# Designing a minibinder for an ArsR family transcriptional regulator

This site asks a binder to cover a stretch of nonpolar helical surface while accommodating the charged side chains along its border. Burying leucines and aromatic rings is generally favorable, but a charge taken out of water needs a partner. The target is an ArsR family transcriptional regulator from Thermodesulfobacteriota, and the binder is a helical minibinder of 69 residues. Every structure and binding outcome described here is a computational prediction, with no measurement behind it.

Target sequence: MKINCEIFSSLFKALSEEIRLRILALLASSTTSAKGELCVCDIMSALDIPQSTASRHLAHLRGAGLVKGRRKGAWTYYRLVQDGEGPWKWLEQALNDLRRECPQIRQDLEALKRYLLTKQDAC

Starting design: MTKKEKAYLLLVIMDFMAAVVLSQISDPELKEEVAEDFLEVLKKIAKNGVSEKFFNEQAKRVEEMAKAN

Backbone model:
């Protein structure tokens, strides 16, 4: 048996924080749209957290391989990693399933929807 | 978050982590034993207010991974 302890430890650390799980749930819900991506401002608004907090948690998720960043002009857009096989595809669906059972996740998604409908500029 | 919401989140995390571990095991007998252990842990988490429907939806993935040898 060959288990990669570094990857396992990194994933556990990244998934051990409520704010990071809520970020992942936001990103998982966005994969059903044509964009599939959110910028840091979208996450800040949906979760009502400062930029420094959002950026720190996104860096943590990116370092663990759960999130990818893409630059477009002055903005960085984030998406859930979907390049992996098996378990990685399941994570997106599992996070979306949480919406049915977790009022906090539904509240975050509603706040995101309100922000996206009213924002006039990119991040 | 409520205690019940945390149980749902923990179930999702542990189910994902179980699948990652199982994907790295090539010995089918070991994979089956580890999968059974993970399913027992997931069941214990689910006793903290997770619906049976939600548990069954998540646990299916671990079961399928165990059979993929």
């Amino acid at each position: 048996m060959k288990i990669n302890c570094e990857i396992f430890s990194s994933l556990f650390k990244a998934l051990s924080e409520e704010i990071r799980l809520r970020i992942l749930a936001l990103l998982a819900s966005s994969t059903t749209s044509a964009k599939g991506e959110l910028c840091v401002c979208d996450i800040m608004s949906a979760l009502d957290i400062p930029q420094s907090t959002a950026s720190r948690h996104l860096a943590h998720l990116r370092g663990a391989g759960l999130v990818k960043g893409r630059r477009k002009g002055a903005w960085t857009y984030y998406r859930l990693v979907q390049d992996g096989e098996g378990p990685w595809k399941w994570l997106e669906q599992a996070l979306n399933d949480l919406r049915r059972e977790c009022p906090q996740i539904r509240q975050d998604l509603e706040a995101l929807k309100r922000y996206l409908l009213t924002k006039q500029d990119a991040c | 978050m409520t205690k019940k919401e945390k149980a749902y989140l923990l179930l999702v995390i542990m189910d994902f982590m179980a699948a990652v571990v199982l994907s790295q095991i090539s010995d089918p007998e070991l994979k089956e034993e580890v999968a059974e252990d993970f399913l027992e842990v997931l069941k214990k988490i689910a006793k903290n207010g997770v619906s049976e429907k939600f548990f069954n939806e998540q646990a299916k993935r671990v079961e399928e991974m165990a059979k993929a040898n």

The binder's helix 1 lies across the target's F8, L11, F12, L15, L21 and L98. Its helix 3 runs beside the target's W90, Q93, D97, R100 and E101. Each trial mutates the best design so far, initially the starting design, and is compared with it. Mutated positions always belong to the binder.

## The target helix from W90 to E101

Trial 1 changes V to M at position 12 and Q to K at position 58. The valine, in helix 1, rests against the target's A94 and L98, while the glutamine, in helix 3, hydrogen bonds to its D97. Predicted affinity falls sharply, and the variant has no reliable placement on the target. Methionine may be too long for the space, or lysine may be a poor substitute in the hydrogen bond, but the two effects cannot be separated.

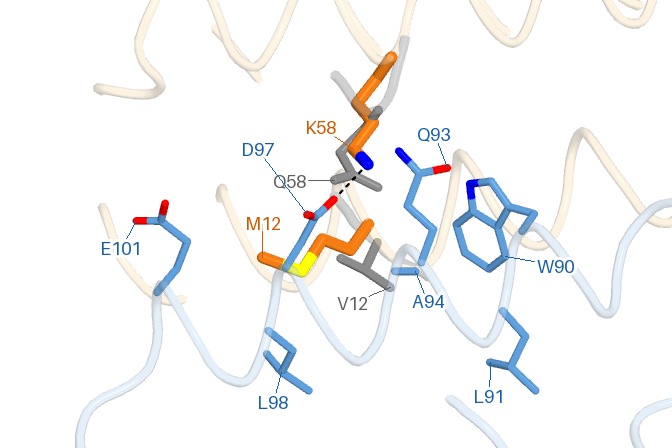
V to M at position 12 and Q to K at position 58, with old side chains in gray, new ones in orange and target residues, including A94, D97 and L98, in blue. These views use one predicted model apiece and draw its polar contacts as dashes; the text goes by what most predictions agree on, which may be fewer bonds.

Trial 2 changes E to W at position 57. This helix 3 glutamate forms a salt bridge with the target's R100 and lies near its like-charged D97. The variant is a far poorer predicted binder, with no dependable model of the complex. Losing the salt bridge and placing a bulky ring among charges probably outweighs any relief from repulsion.

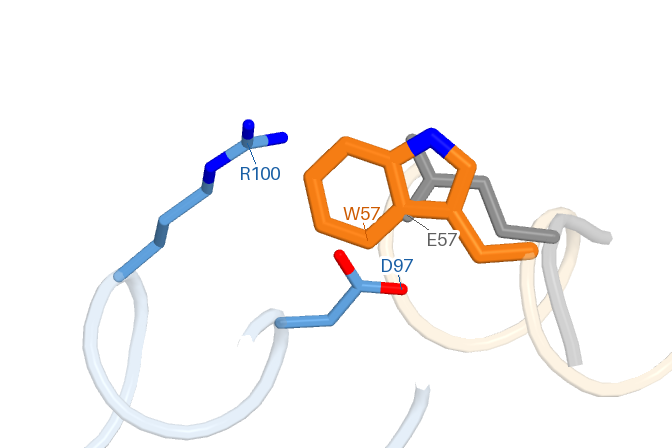
E to W at position 57, beside the target's D97 and R100.

Trial 3 combines V to I at position 12 with R to D at position 61. The valine touches the target's A94 and L98. The arginine, in helix 3, lies along the target's W90, Q93 and A94 and pairs with its D97. Together the mutations are predicted to be very damaging, and the binder's position becomes uncertain. Extra bulk at 12, the charge reversal at 61, or both could be responsible.

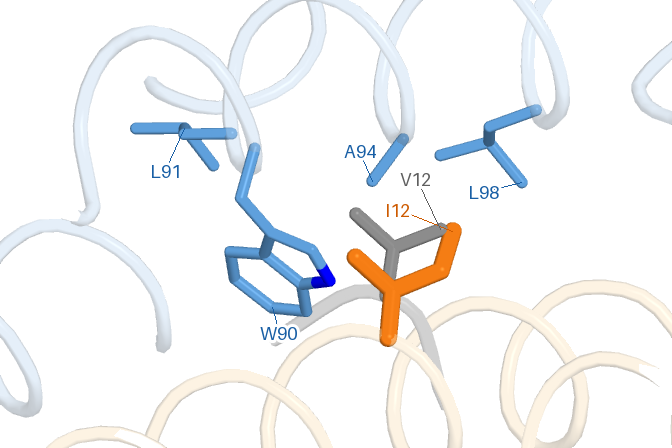
V to I at position 12, with the target's W90, L91, A94 and L98.

## The contact face of binder helix 1

In trial 4, the mutations are E to R at position 5 and F to V at position 16. The glutamate meets the target's C102 and P103 and hydrogen bonds to the backbone of Q104. The phenylalanine sits among the target's L11, L15, P87, W88 and L91. The pair is predicted to weaken binding greatly, leaving no clear bound arrangement. Valine would plausibly leave that nonpolar hollow underfilled, although the new arginine may also contribute.

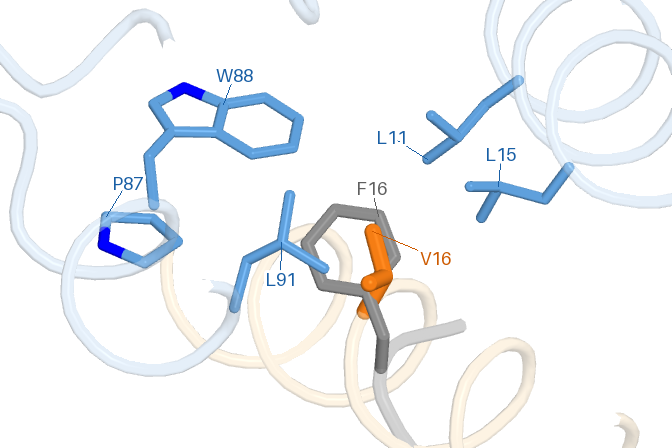
F to V at position 16, among the target's L11, L15, P87, W88 and L91.

Trial 5 changes M to N at position 1 and L to M at position 9. The terminal methionine touches the target's E18, R22, Q104 and I105, and the leucine contacts its L21 and L98. Predicted affinity drops steeply, and the new contacts cannot be established. A smaller, polar residue at 1 and a more flexible one at 9 could each loosen the packing.

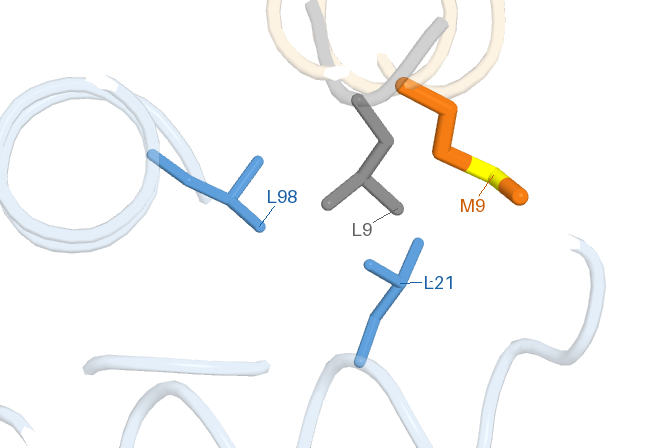
L to M at position 9, next to the target's L21 and L98.

## The surface around the target's W90 and D97

Trial 6 makes R to D at position 61 by itself, replacing the arginine that lies on the target's W90, Q93 and A94 and bridges to its D97. The mutation is predicted to be very harmful, and no trustworthy complex emerges. It is therefore enough to produce a large loss without the isoleucine of trial 3. In this sequence, another negative charge facing an already acidic target surface may be the difficulty.

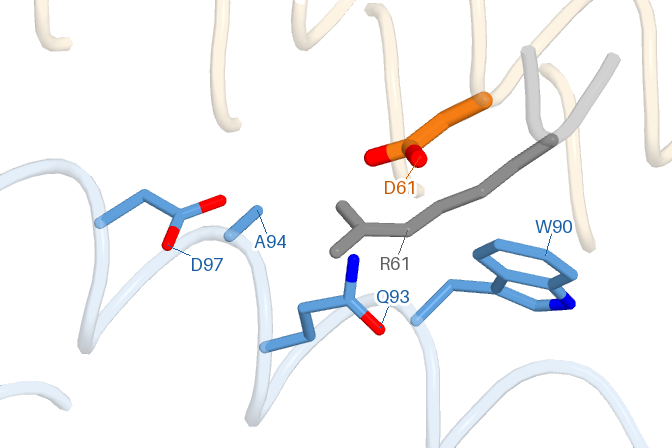
R to D at position 61, facing the target's W90, Q93, A94 and D97.

Trial 7 changes D to K at position 15, a helix 1 residue with no consistent contact to the target. The result is a much poorer predicted binder that lacks a settled placement. The interface contacts do not explain this loss.

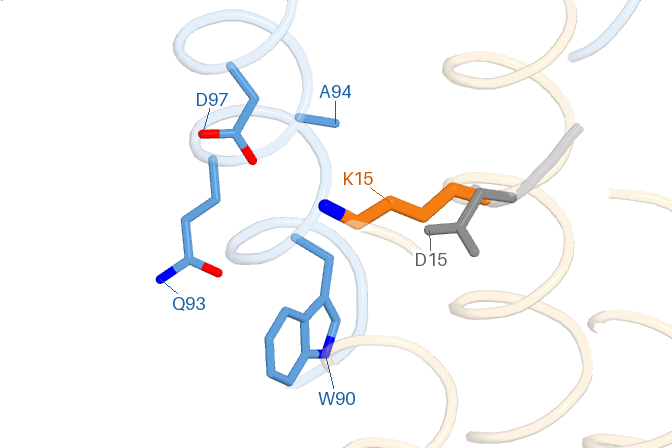
D to K at position 15, shown with the target's W90, Q93, A94 and D97.

Trial 8 pairs I to T at position 13 with R to E at position 61. The isoleucine, in helix 1, lies against the target's L15 and L21, and the arginine is the partner of its D97. Predicted binding weakens severely, and the model gives no reliable contacts. Threonine brings a hydroxyl to a nonpolar patch and glutamate brings one acid near another, so either could be costly.

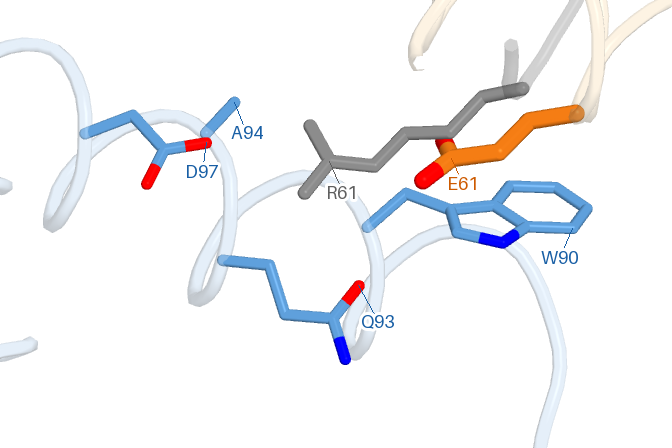
R to E at position 61, near the target's W90, Q93, A94 and D97.

## The target's edge from D97 to Q104

Trial 9 changes E to D at position 5 and Q to V at position 58. Both original residues make hydrogen bonds to the target, the glutamate to the backbone of Q104 and the glutamine to D97. The combination is predicted to be highly damaging, with the binding geometry unresolved. Valine's side chain cannot hydrogen bond and aspartate has less reach than glutamate, so one or both polar links may be lost.

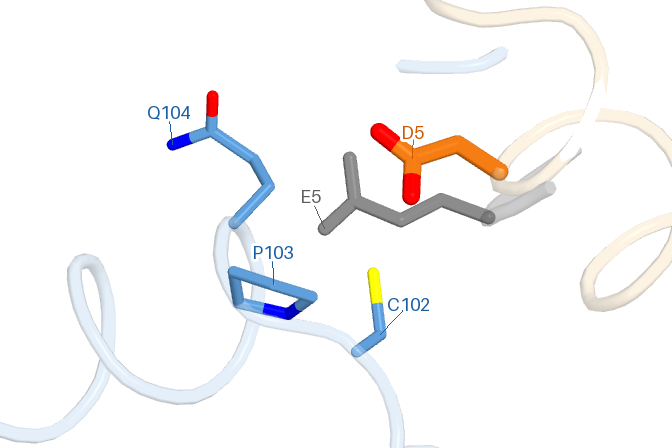
E to D at position 5, beside the target's C102, P103 and Q104.

Trial 10 changes F to E at position 54, where the ring extends from helix 3 onto the target's D97, L98 and E101. Predicted affinity falls a long way, and the variant cannot be placed with confidence. The likely reason is that glutamate removes nonpolar cover from the target's leucine while adding a negative charge between two acids.

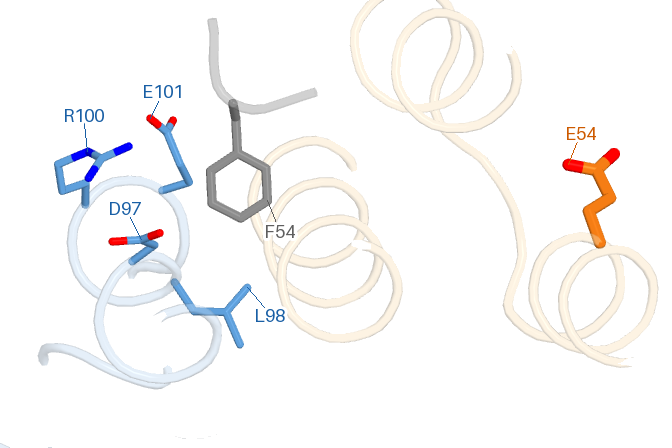
F to E at position 54, with the variant laid onto the earlier design's pose beside the target's D97, L98, R100 and E101.

## The patches around the target's F8, P87 and W90

Trial 11 combines E to D at position 5 with V to I at position 20. The glutamate contacts the target's C102, P103 and Q104, while the valine, toward the other end of helix 1, touches its P87. This variant is a poorer predicted binder, though the loss is smaller than in the preceding trials. Its placement is uncertain, so the contacts cannot show which of these conservative mutations matters.

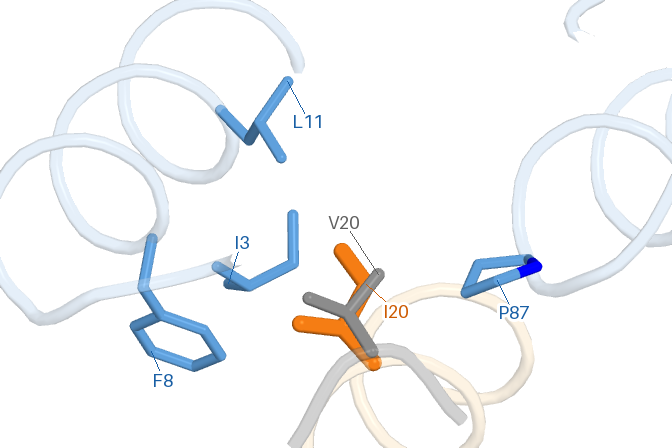
V to I at position 20, with the target's I3, F8, L11 and P87.

Trial 12 changes R to Y at position 61, exchanging the arginine that spans the target's W90, Q93 and A94 and forms a salt bridge with its D97. The mutation is predicted to be tolerated, with binding about unchanged, and it is not carried forward. Tyrosine lies against the target's W90, Q93 and D97 and hydrogen bonds to that aspartate. Elsewhere, the binder's F16 reaches the target's L66, and the binder's K53 comes near the target's like-charged R100. The salt bridge thus appears replaceable, here by a ring and a neutral hydrogen bond.

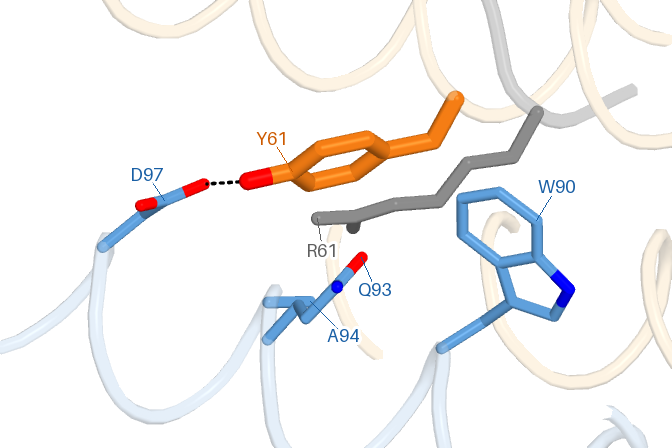
R to Y at position 61, alongside the target's W90, Q93, A94 and D97.

Trial 13 changes M to F at position 17, a helix 1 residue that contacts the target's F8, L11 and F12. The mutation is predicted to weaken binding. Phenylalanine keeps those partners and adds the target's L15, while the binder's K53 again approaches the target's R100. The contacts offer no clear explanation, though a rigid ring may fit this cluster less comfortably than a flexible methionine.

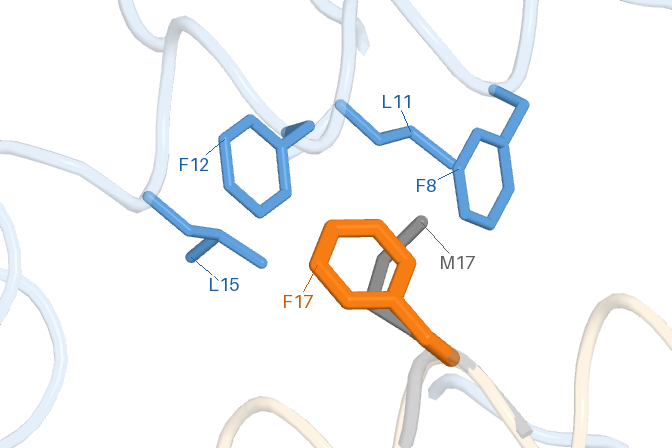
M to F at position 17, among the target's F8, L11, F12 and L15.

## The binder's aromatic contacts at F54 and F16

Trial 14 joins F to E at position 54 with Q to Y at position 58. The phenylalanine covers the target's D97, L98 and E101, and the glutamine hydrogen bonds to the same D97. The variant is a far poorer predicted binder with no well-defined complex. Since the glutamate alone causes a large loss in trial 10, this shows only that tyrosine does not rescue it.

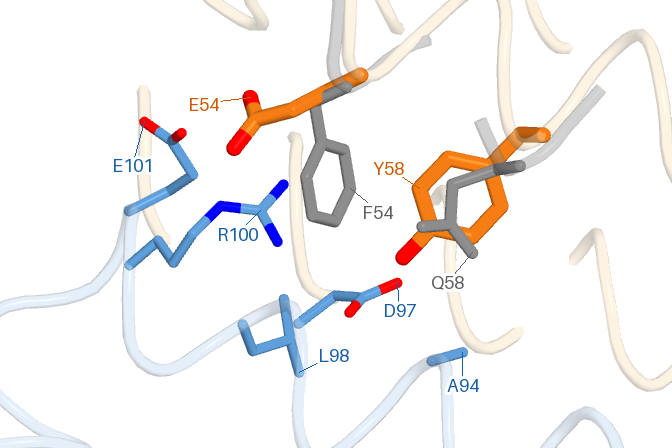
F to E at position 54 and Q to Y at position 58, with the variant laid onto the earlier design's pose near the target's A94, D97, L98, R100 and E101.

Trial 15 changes F to L at position 16 and M to Y at position 65. The phenylalanine occupies the hollow lined by the target's L11, L15, P87, W88 and L91, and the methionine, in helix 3, leans on its W90. The pair is predicted to be very harmful, and no convincing bound structure results. Leucine may fill the hollow less well, or tyrosine may crowd the tryptophan. The starting design remains the best design so far.

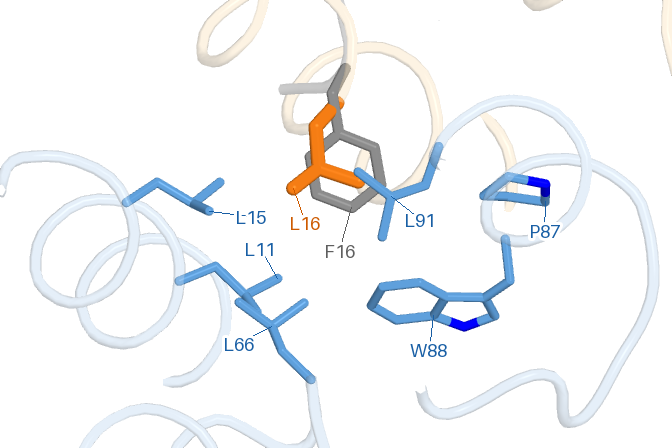
F to L at position 16, with the target's L11, L15, L66, P87, W88 and L91.

## The two ends of the site, near the target's Q104 and W90

Trial 16 combines E to N at position 5 with R to D at position 61. The glutamate touches the target's C102 and P103 and bonds to the backbone of Q104. The arginine lies on the target's W90, Q93 and A94 and pairs with its D97. Predicted affinity rises, and both mutations enter the best design so far.

Asparagine keeps the backbone hydrogen bond and rests against the target's Q104, while aspartate touches the target's W90 and sits near its like-charged D97. The binder's Y8 gains contact with the target's L98 and P103, and its hydrogen bond shifts to the backbone of the target's E101. The binder's F16 and M17 lose the target's W88 and L11, respectively.

Because the aspartate alone is predicted to be very harmful in trial 6, the asparagine accounts for the difference between these two variants. Removing an acid at 5 may offset adding one at 61, or may let helix 1 settle differently. Whether the aspartate itself helps is unknown, since the asparagine is not tested alone.

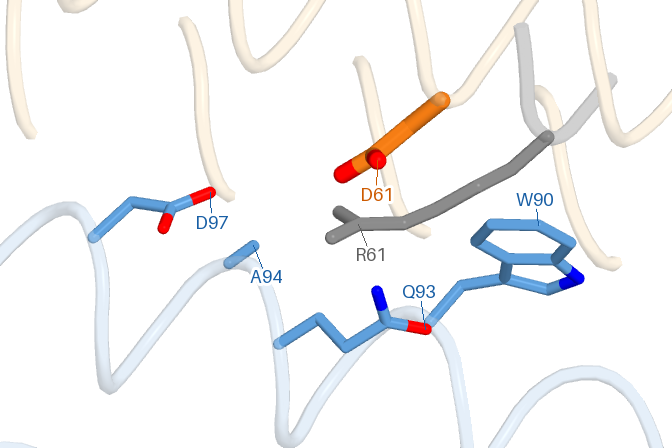
R to D at position 61, shown with the target's W90, Q93, A94 and D97.

Trial 17 changes L to F at position 9. In the best design so far, this leucine contacts the target's E18, L21 and L98. The mutation is predicted to strengthen binding greatly and is carried forward. Phenylalanine retains those neighbors and also reaches the target's R22, C102, Q104 and I105, while the binder's M1 gives up its contact with Q104. The larger, flat side chain probably fills a recess between target helices that leucine only partly occupies.

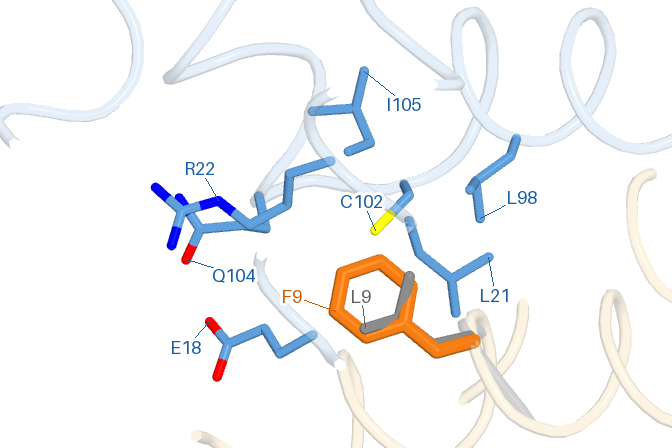
L to F at position 9, among the target's E18, L21, R22, L98, C102, Q104 and I105.

Trial 18 changes V to L at position 20 and A to E at position 68. The valine now touches the target's I3, F8 and P87, whereas the alanine, in the tail after helix 3, has no regular partner on the target. The pair is predicted to be advantageous, and both mutations are kept. Leucine adds the target's L11 to valine's contacts, and glutamate forms a salt bridge with the target's K89 while lying against its W90. The binder's D15 loses a contact it had acquired with the target's A94. Fuller packing, the new charge pair, or both may supply the gain.

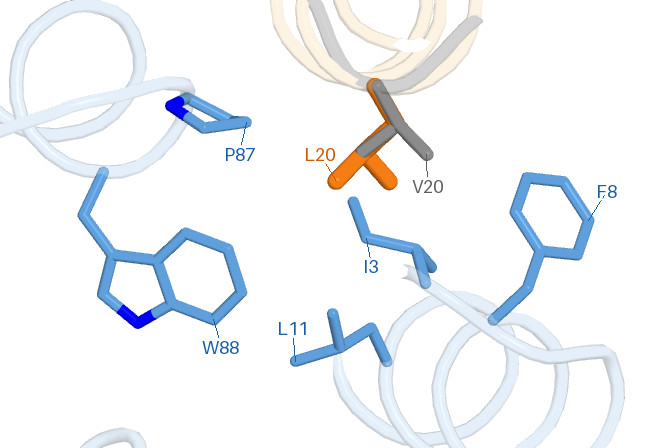
V to L at position 20, with the target's I3, F8, L11, P87 and W88.

## The whole interface

The best design overall comes from trial 18 and is a far better predicted binder than the start, with a confidently modelled interface. It carries E to N at position 5, L to F at position 9, V to L at position 20, R to D at position 61 and A to E at position 68.

Final design: MTKKNKAYFLLVIMDFMAALVLSQISDPELKEEVAEDFLEVLKKIAKNGVSEKFFNEQAKDVEEMAKEN

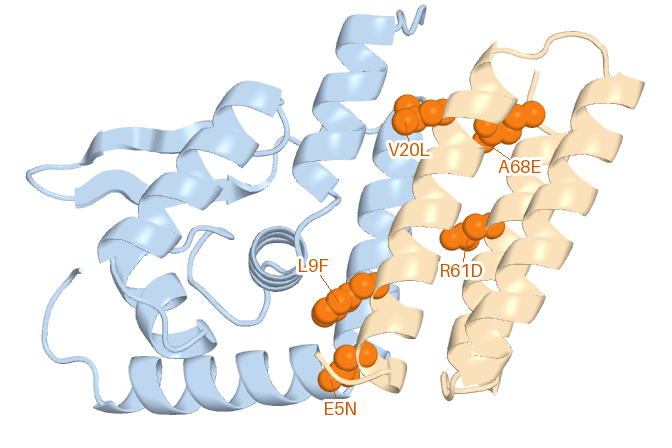
The whole final complex, with the target in pale blue, the binder in pale orange and the side chains that differ from the start as orange spheres.

The predictions favor a nonpolar face on binder helix 1, with the clearest evidence for phenylalanine at 9, between the target's L21, L98 and I105. The binder's Y8, V12, I13 and F16 continue that face, although none is mutated alone. Methionine is preferred to phenylalanine at 17, so added bulk does not help everywhere. Leucine at 20 is favored together with glutamate at 68, which pairs with the target's K89.

Along the charged border, the predictions favor phenylalanine at 54 over the target's L98 and glutamate at 57 opposite its R100, with glutamine retained at 58 as a partner for its D97. Neutral asparagine at 5 suits the backbone of the target's Q104. Position 61 depends on context: arginine and tyrosine fare alike in the starting sequence, while aspartate is accommodated only alongside that asparagine. The predictions argue against an acid at 54, tryptophan at 57 and lysine at 15, the last a reminder that a residue can matter even without a steady contact to the target.